# Mutational analysis of a minibinder against a DUF1491 family protein

The target was a DUF1491 family protein from Alphaproteobacteria.

Target sequence: MRLKTEIWVQALILRASHGGAMAMVFNRGDKDAGGCLVRVNTLDGSSSLFSPIFGPEGERIWQERVESGTDNQTIDGLIEKDLRIDPDLWVVEIEDRQGRHFLEETVKKFR

Starting binder sequence: SREVIFTVPFRGYTAEVHARPVGRTGAVLEAVPAEDMPAEDRVAFMRFVRDHREEFRAAYLELTA

A model of the two together, with the target as the first chain:
């Protein structure tokens, strides 16, 4: 049985807090099966953004959506487009100057 | 647990910011746009909450002290 999205998001927030980073929920999606965007705000006017994709075995992995140093306005635009397509999408922001995402699955770099 | 709900008038909507404890000393904020906000205004509200996050956290800590 897979973990419900709400519970998975709660676990992510707790891991970030334990690591000394702060987290915020900017959109609550479907509690059971909603997708999740994870944004890491490095507090220098830029962020990283991670989206779930399917890996080679059909497992969830994460795709970094933008190159390093991408400004927050560009990230806001990507999130807006995704929310227009899927309003049940969770949006979680982690604030961390080190850029840590606290994801426990494989993360593919941008490019 | 002590949840606090802030009511936030925003662009003619009534939106909310929810604050609740996380871990031992932290707080998590949740932006809760109004049901009828289009995506553009939801993202603008997200930016507003981000820009004022320390104010919301400070208000939460003061109210729950």
């Amino acid at each position: 049985m897979r973990l419900k999205t709400e519970i998975w998001v709660q676990a992510l927030i707790l891991r970030a807090s334990h690591g000394g980073a702060m987290a915020m929920v900017f959109n609550r999606g479907d509690k059971d099966a909603g997708g999740c965007l994870v944004r890491v705000n490095t507090l220098d006017g830029s962020s990283s953004l991670f989206s779930p994709i399917f890996g080679p075995e059909g497992e969830r992995i994460w795709q970094e959506r933008v190159e390093s140093g991408t400004d927050n306005q560009t990230i806001d635009g990507l999130i807006e487009k995704d929310l227009r397509i899927d309003p049940d999408l969770w949006v979680v922001e982690i604030e961390d100057r080190q850029g840590r995402h606290f994801l426990e699955e494989t993360v593919k770099k941008f490019r | 647990s002590r949840e606090v709900i802030f009511t936030v008038p925003f662009r003619g909507y009534t939106a909310e910011v929810h604050a609740r404890p996380v871990g031992r000393t932290g707080a998590v904020l949740e932006a809760v746009p109004a049901e009828d906000m289009p995506a553009e205004d939801r993202v603008a509200f997200m930016r507003f909450v981000r820009d004022h996050r320390e104010e919301f956290r400070a208000a939460y800590l003061e109210l729950t002290a």

All structures were predicted, and all binding outcomes were computed from them rather than measured.

## 1. R57E

In the binder's helix, Arg57 lay against target Met22 and formed a salt bridge with target Glu95. Put simply, R57E left predicted binding about as tight as before. Glu57 lost the bridge and only grazed Met22, so the ion pair was apparently dispensable, or offset by new contacts with target Asn27 and Arg28. The starting design remained the parent sequence.

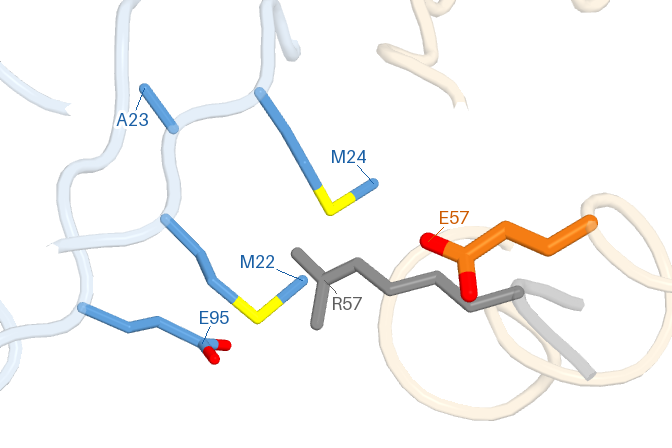
R57E is shown with the old side chain in gray, the new one in orange, and target Met22, Ala23, Met24 and Glu95 in blue. Only one of the repeated predictions is pictured each time, with dashes for its possible hydrogen bonds; the text counts only contacts that most of the models share.

## 2. L29F

Leu29, in the binder's third strand, touched target Met24 and shared a backbone hydrogen bond with target Val25. With L29F, predicted binding became far worse. Phe29 kept the hydrogen bond but lost Met24, suggesting that a rigid ring fitted poorly where leucine had nestled. The mutation was discarded.

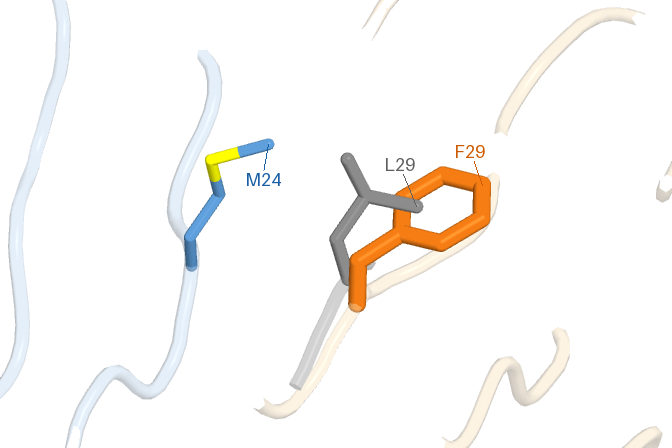
L29F is shown beside target Met24.

## 3. E40N

The binder's helix placed Glu40 near the like charge of target Glu80. The predicted affinity of the E40N variant seemed about equal to that of the parent sequence, which was retained. Neutral Asn40 scarcely reached Glu80, and any repulsion it relieved was probably minor.

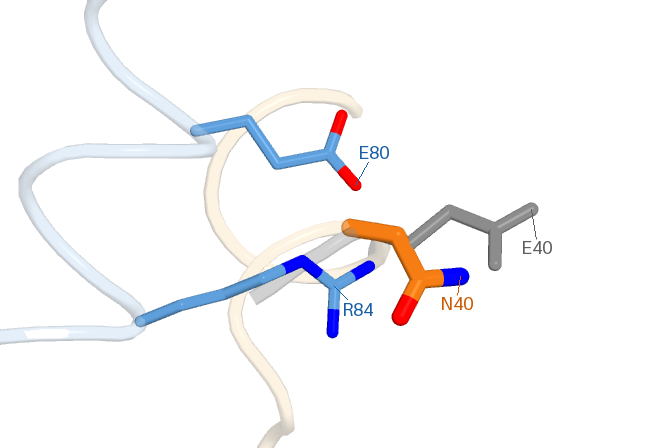
E40N is shown with target Glu80 and Arg84.

## 4. A39E

The neighbouring binder residue, Ala39, rested on target Arg84. Relative to the parent sequence, A39E weakened the modelled interaction and was dropped. Instead of pairing with Arg84, Glu39 sat near target Glu80, and nearby helix residues lost contacts with target Asn27 and Asp76. Repulsion between the carboxylates was a likely cause.

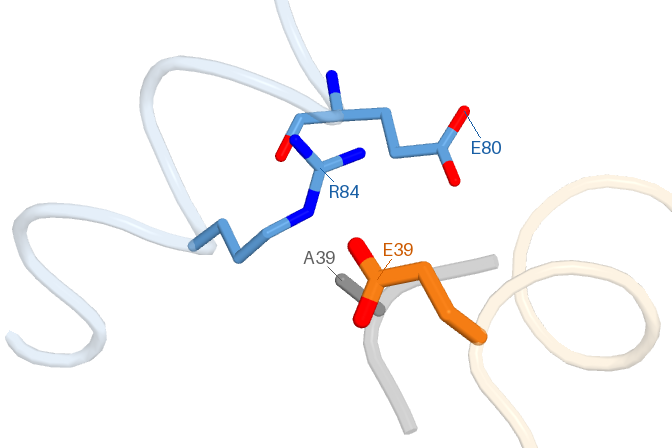
A39E is shown with target Glu80 and Arg84.

## 5. R53Y

Arg53 of the binder's helix touched target Met24 and formed a salt bridge with target Glu95. In short, R53Y was predicted to loosen binding, and it was rejected. Tyr53 lay against target Met22 and Met24, but the bridge disappeared, as did one between binder Arg50 and target Asp76. Nonpolar contact apparently could not replace these charge pairs.

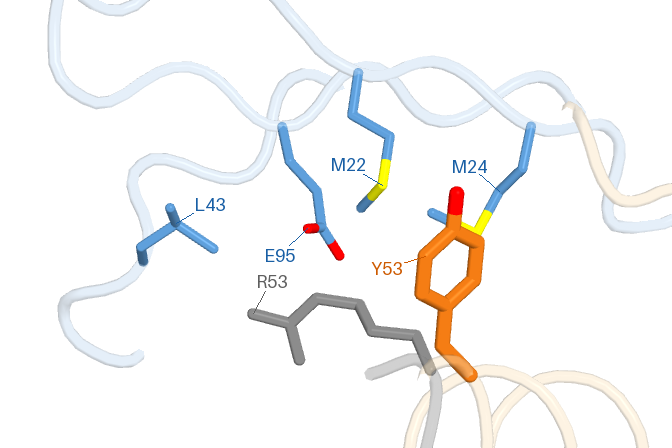
R53Y is shown among target Met22, Met24, Leu43 and Glu95.

## 6. M46I

Met46 extended from the binder's helix to target Phe26 and Ile79. For M46I, computed binding was far worse, and the parent sequence stood. Ile46 reached only Phe26, while the preceding helical turns lost contact with target Asp76 and Arg84. The shorter, β-branched side chain probably seated the helix less well.

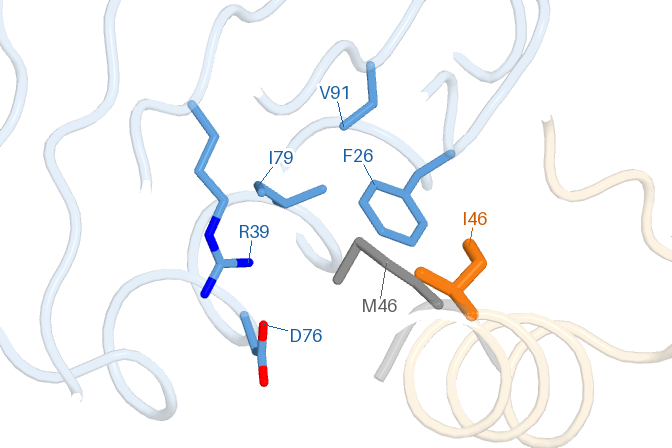
M46I is shown with target Phe26, Arg39, Asp76, Ile79 and Val91.

## 7. R42F

One turn earlier, binder Arg42 formed a hydrogen bond with target Asn27. The R42F variant appeared lower in predicted affinity than the parent sequence and was set aside. Phe42 touched target Asn27 and Leu83, but its ring could not supply the hydrogen bond. Helix contacts with target Asp76 and Arg84 also vanished, and these losses may have outweighed the new packing.

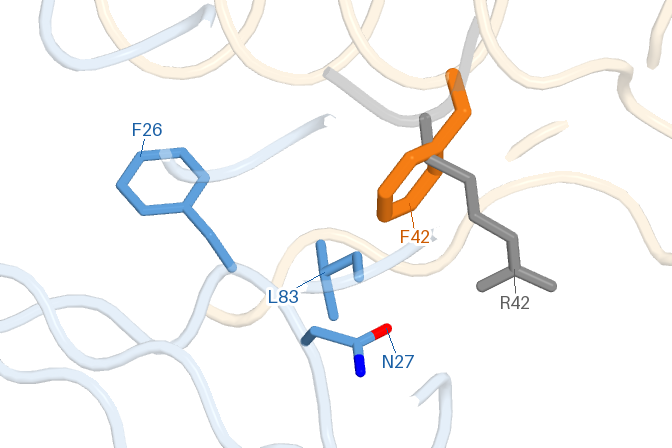
R42F is shown with target Phe26, Asn27 and Leu83.

## 8. V22F and M46Y

This step combined V22F, where the binder's second strand met target Leu14 and Ser17, with M46Y, where its helix met target Phe26 and Ile79. Together they made the predicted interaction far weaker, and neither was kept. The binder could not be placed reliably, so no new contacts could be assigned. Crowding by either ring was plausible, but their effects were not separated.

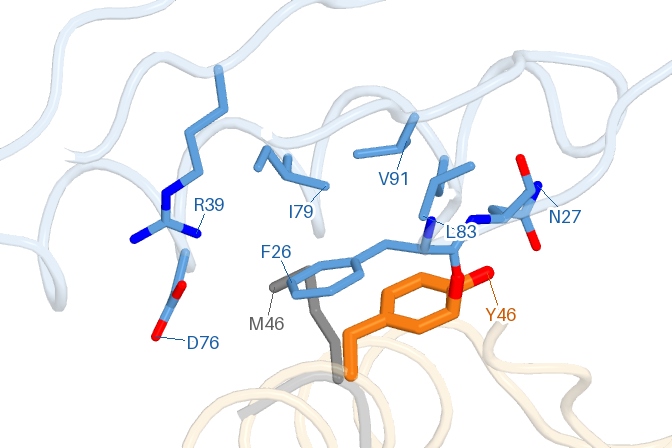
M46Y is shown with target Phe26, Asn27, Arg39, Asp76, Ile79, Leu83 and Val91.

## 9. A31L

Ala31, in the binder's third strand, shared a backbone hydrogen bond with target Val25 and touched target Phe26. Put simply, A31L tightened predicted binding, and this variant became the parent sequence. Leu31 kept both contacts, and its larger nonpolar side chain probably covered the ring more fully. In the binder's helix, Val49 left Phe26, Arg50 gained contact with target Met24, and Arg57 formed a hydrogen bond to the backbone of target Ala23.

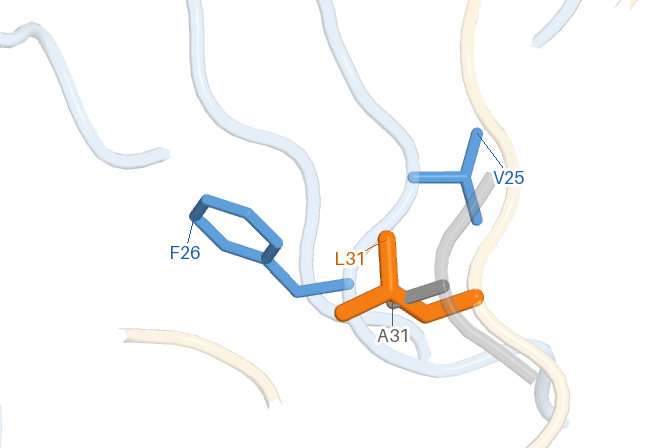
A31L is shown with target Val25 and Phe26.

## 10. L31A and A39P

L31A restored the binder's alanine beside target Val25 and Phe26, while A39P altered the helix residue facing target Arg84. With this pair, predicted binding worsened, and both were discarded. Pro39 still touched Arg84, but the recently gained contacts with target Met24 and Ala23 disappeared. Undoing the previous step could explain the decline, although a contribution from proline was not excluded.

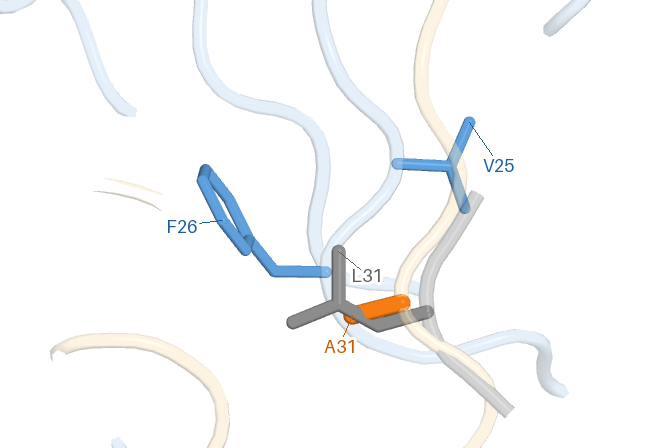
L31A is shown with target Val25 and Phe26.

## 11. M46L

In the parent sequence, binder Met46 now contacted target Phe26 and Asp76. The expected affinity of the M46L variant was lower, so methionine stayed. Leu46 held only Phe26, as isoleucine had. Because leucine is not β-branched, the two results pointed to a need for methionine's reach and flexibility.

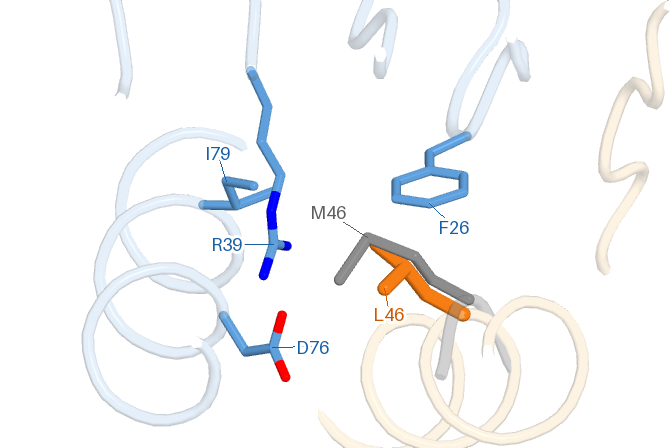
M46L is shown with target Phe26, Arg39, Asp76 and Ile79.

## 12. E30L

Glu30, in the binder's third strand, lay against target Val25 and formed a salt bridge with target Arg28. Compared with the parent sequence, E30L weakened the computed interaction and was rejected. Leu30 preserved the Val25 contact and no other contacts shifted, leaving the lost bridge as the likeliest explanation.

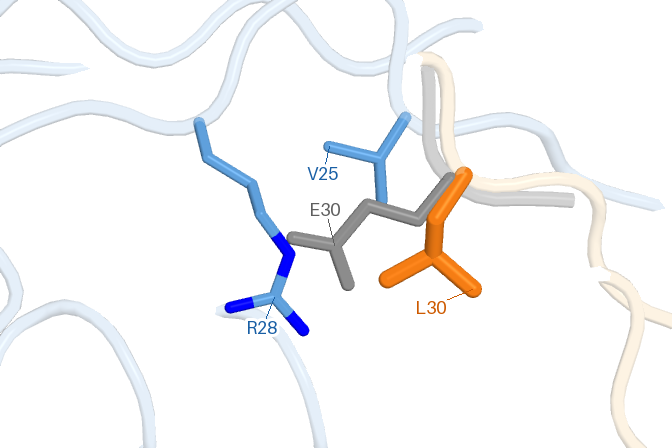
E30L is shown with target Val25 and Arg28.

## 13. A27V

Earlier in that binder strand, Ala27 only brushed target Ala23. In brief, A27V was predicted to make the binder hold more tightly, and it joined the parent sequence. Val27 made only glancing contact with target Met22 and Ala23, which did not explain the gain. A new hydrogen bond from the backbone of binder Val22 to target Ser17 hinted at an indirect effect, perhaps through valine's preference for strands.

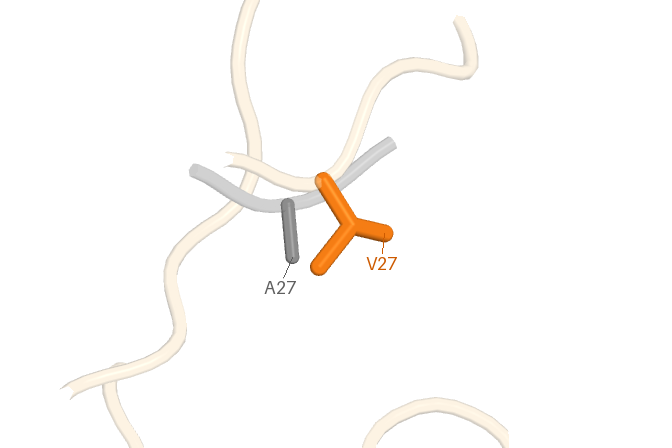
A27V is shown with no target residue close enough to be drawn.

## 14. L29I and R50N

L29I changed the binder residue adjoining target Met24 and Val25. The accompanying R50N replaced a helix arginine that touched target Met24 and Phe26, paired with target Asp76 and lay near the like charge of target Arg39. With both mutations, predicted binding stayed about where it was, and neither was adopted. Ile29 preserved leucine's contacts, while Asn50 kept Phe26 and formed a hydrogen bond with target Glu93. That bond and reduced repulsion may have balanced the lost salt bridge, though the two mutations could also have offset each other.

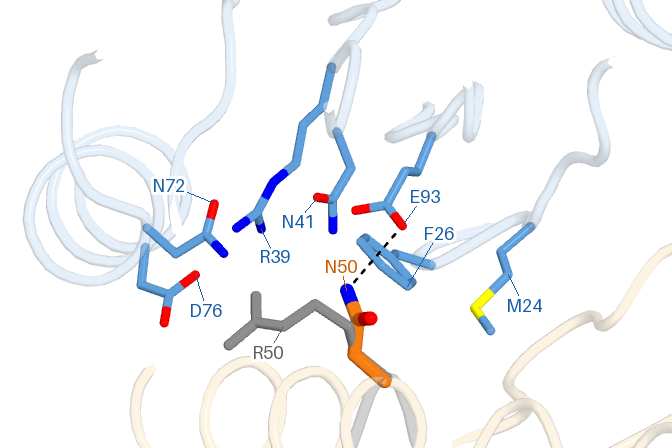
R50N is shown with target Met24, Phe26, Arg39, Asn41, Asn72, Asp76 and Glu93.

## 15. A39K and L61R

Two mutations were made in the binder's helix: A39K, where alanine now touched target Leu83 and Arg84, and L61R, where leucine had no consistent target contact. The variant's predicted affinity exceeded that of the parent sequence, and both were carried forward. Lys39 lay against target Glu80, although near the positive Arg84, while Arg61 merely skimmed target Met22. Attraction to Glu80 would fit the earlier A39E result, but neither mutation was tested alone.

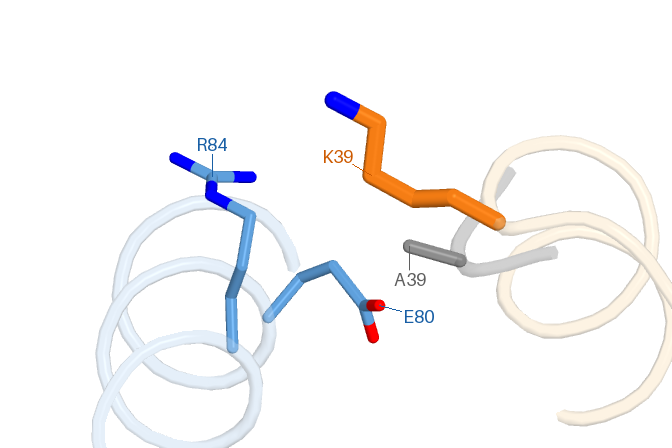
A39K is shown with target Glu80 and Arg84, the old binder being laid onto the new pose.

## 16. K39R

Binder Lys39 touched target Glu80 and lay close to target Arg84. Relative to the parent sequence, K39R made the modelled interaction neither clearly stronger nor weaker, so lysine was retained. The arginine formed a salt bridge with Glu80 but also pressed against Arg84, and the added attraction and repulsion may have cancelled.

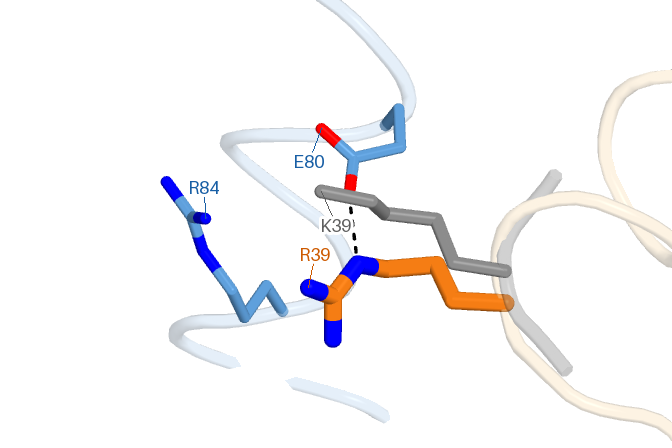
K39R is shown with target Glu80 and Arg84.

## The resulting design and the target's preferences

The best design carried A27V, A31L, A39K and L61R. It was predicted to bind far better than the starting design, with a confidently modelled interface.

Final binder sequence: SREVIFTVPFRGYTAEVHARPVGRTGVVLELVPAEDMPKEDRVAFMRFVRDHREEFRAAYRELTA

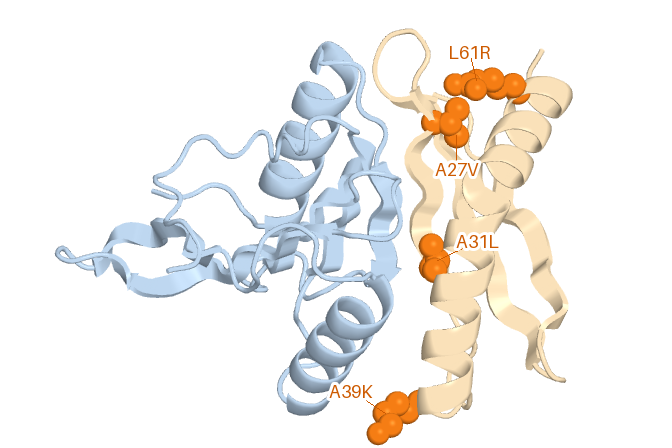
The final complex is shown with the target in pale blue, the binder in pale orange and side chains that differ from the start as orange spheres.

The predictions favored a binder strand paired with target Val25 through the backbones of residues 29 and 31, with nonpolar side chains covering target Met24 and Phe26. On the binder, this meant leucine at 29 (or possibly isoleucine), leucine rather than alanine at 31, and a long, flexible methionine at 46. Valine was preferred to alanine at 27, while binder Val22 and Val28 rested on the target helix around Ile13.

Around this core, the predictions favored binder Glu30 opposite target Arg28, binder Arg53 opposite target Glu95, and lysine or arginine at binder position 39, tested only alongside Arg61. Binder positions 40 and 57, and perhaps 50, tolerated the polar replacements tried. The changes to avoid were aromatic rings at 29, 42 or 53, or at 22 and 46 together, branched side chains at 46, loss of the acid at 30, and an acid at 39 beside target Glu80.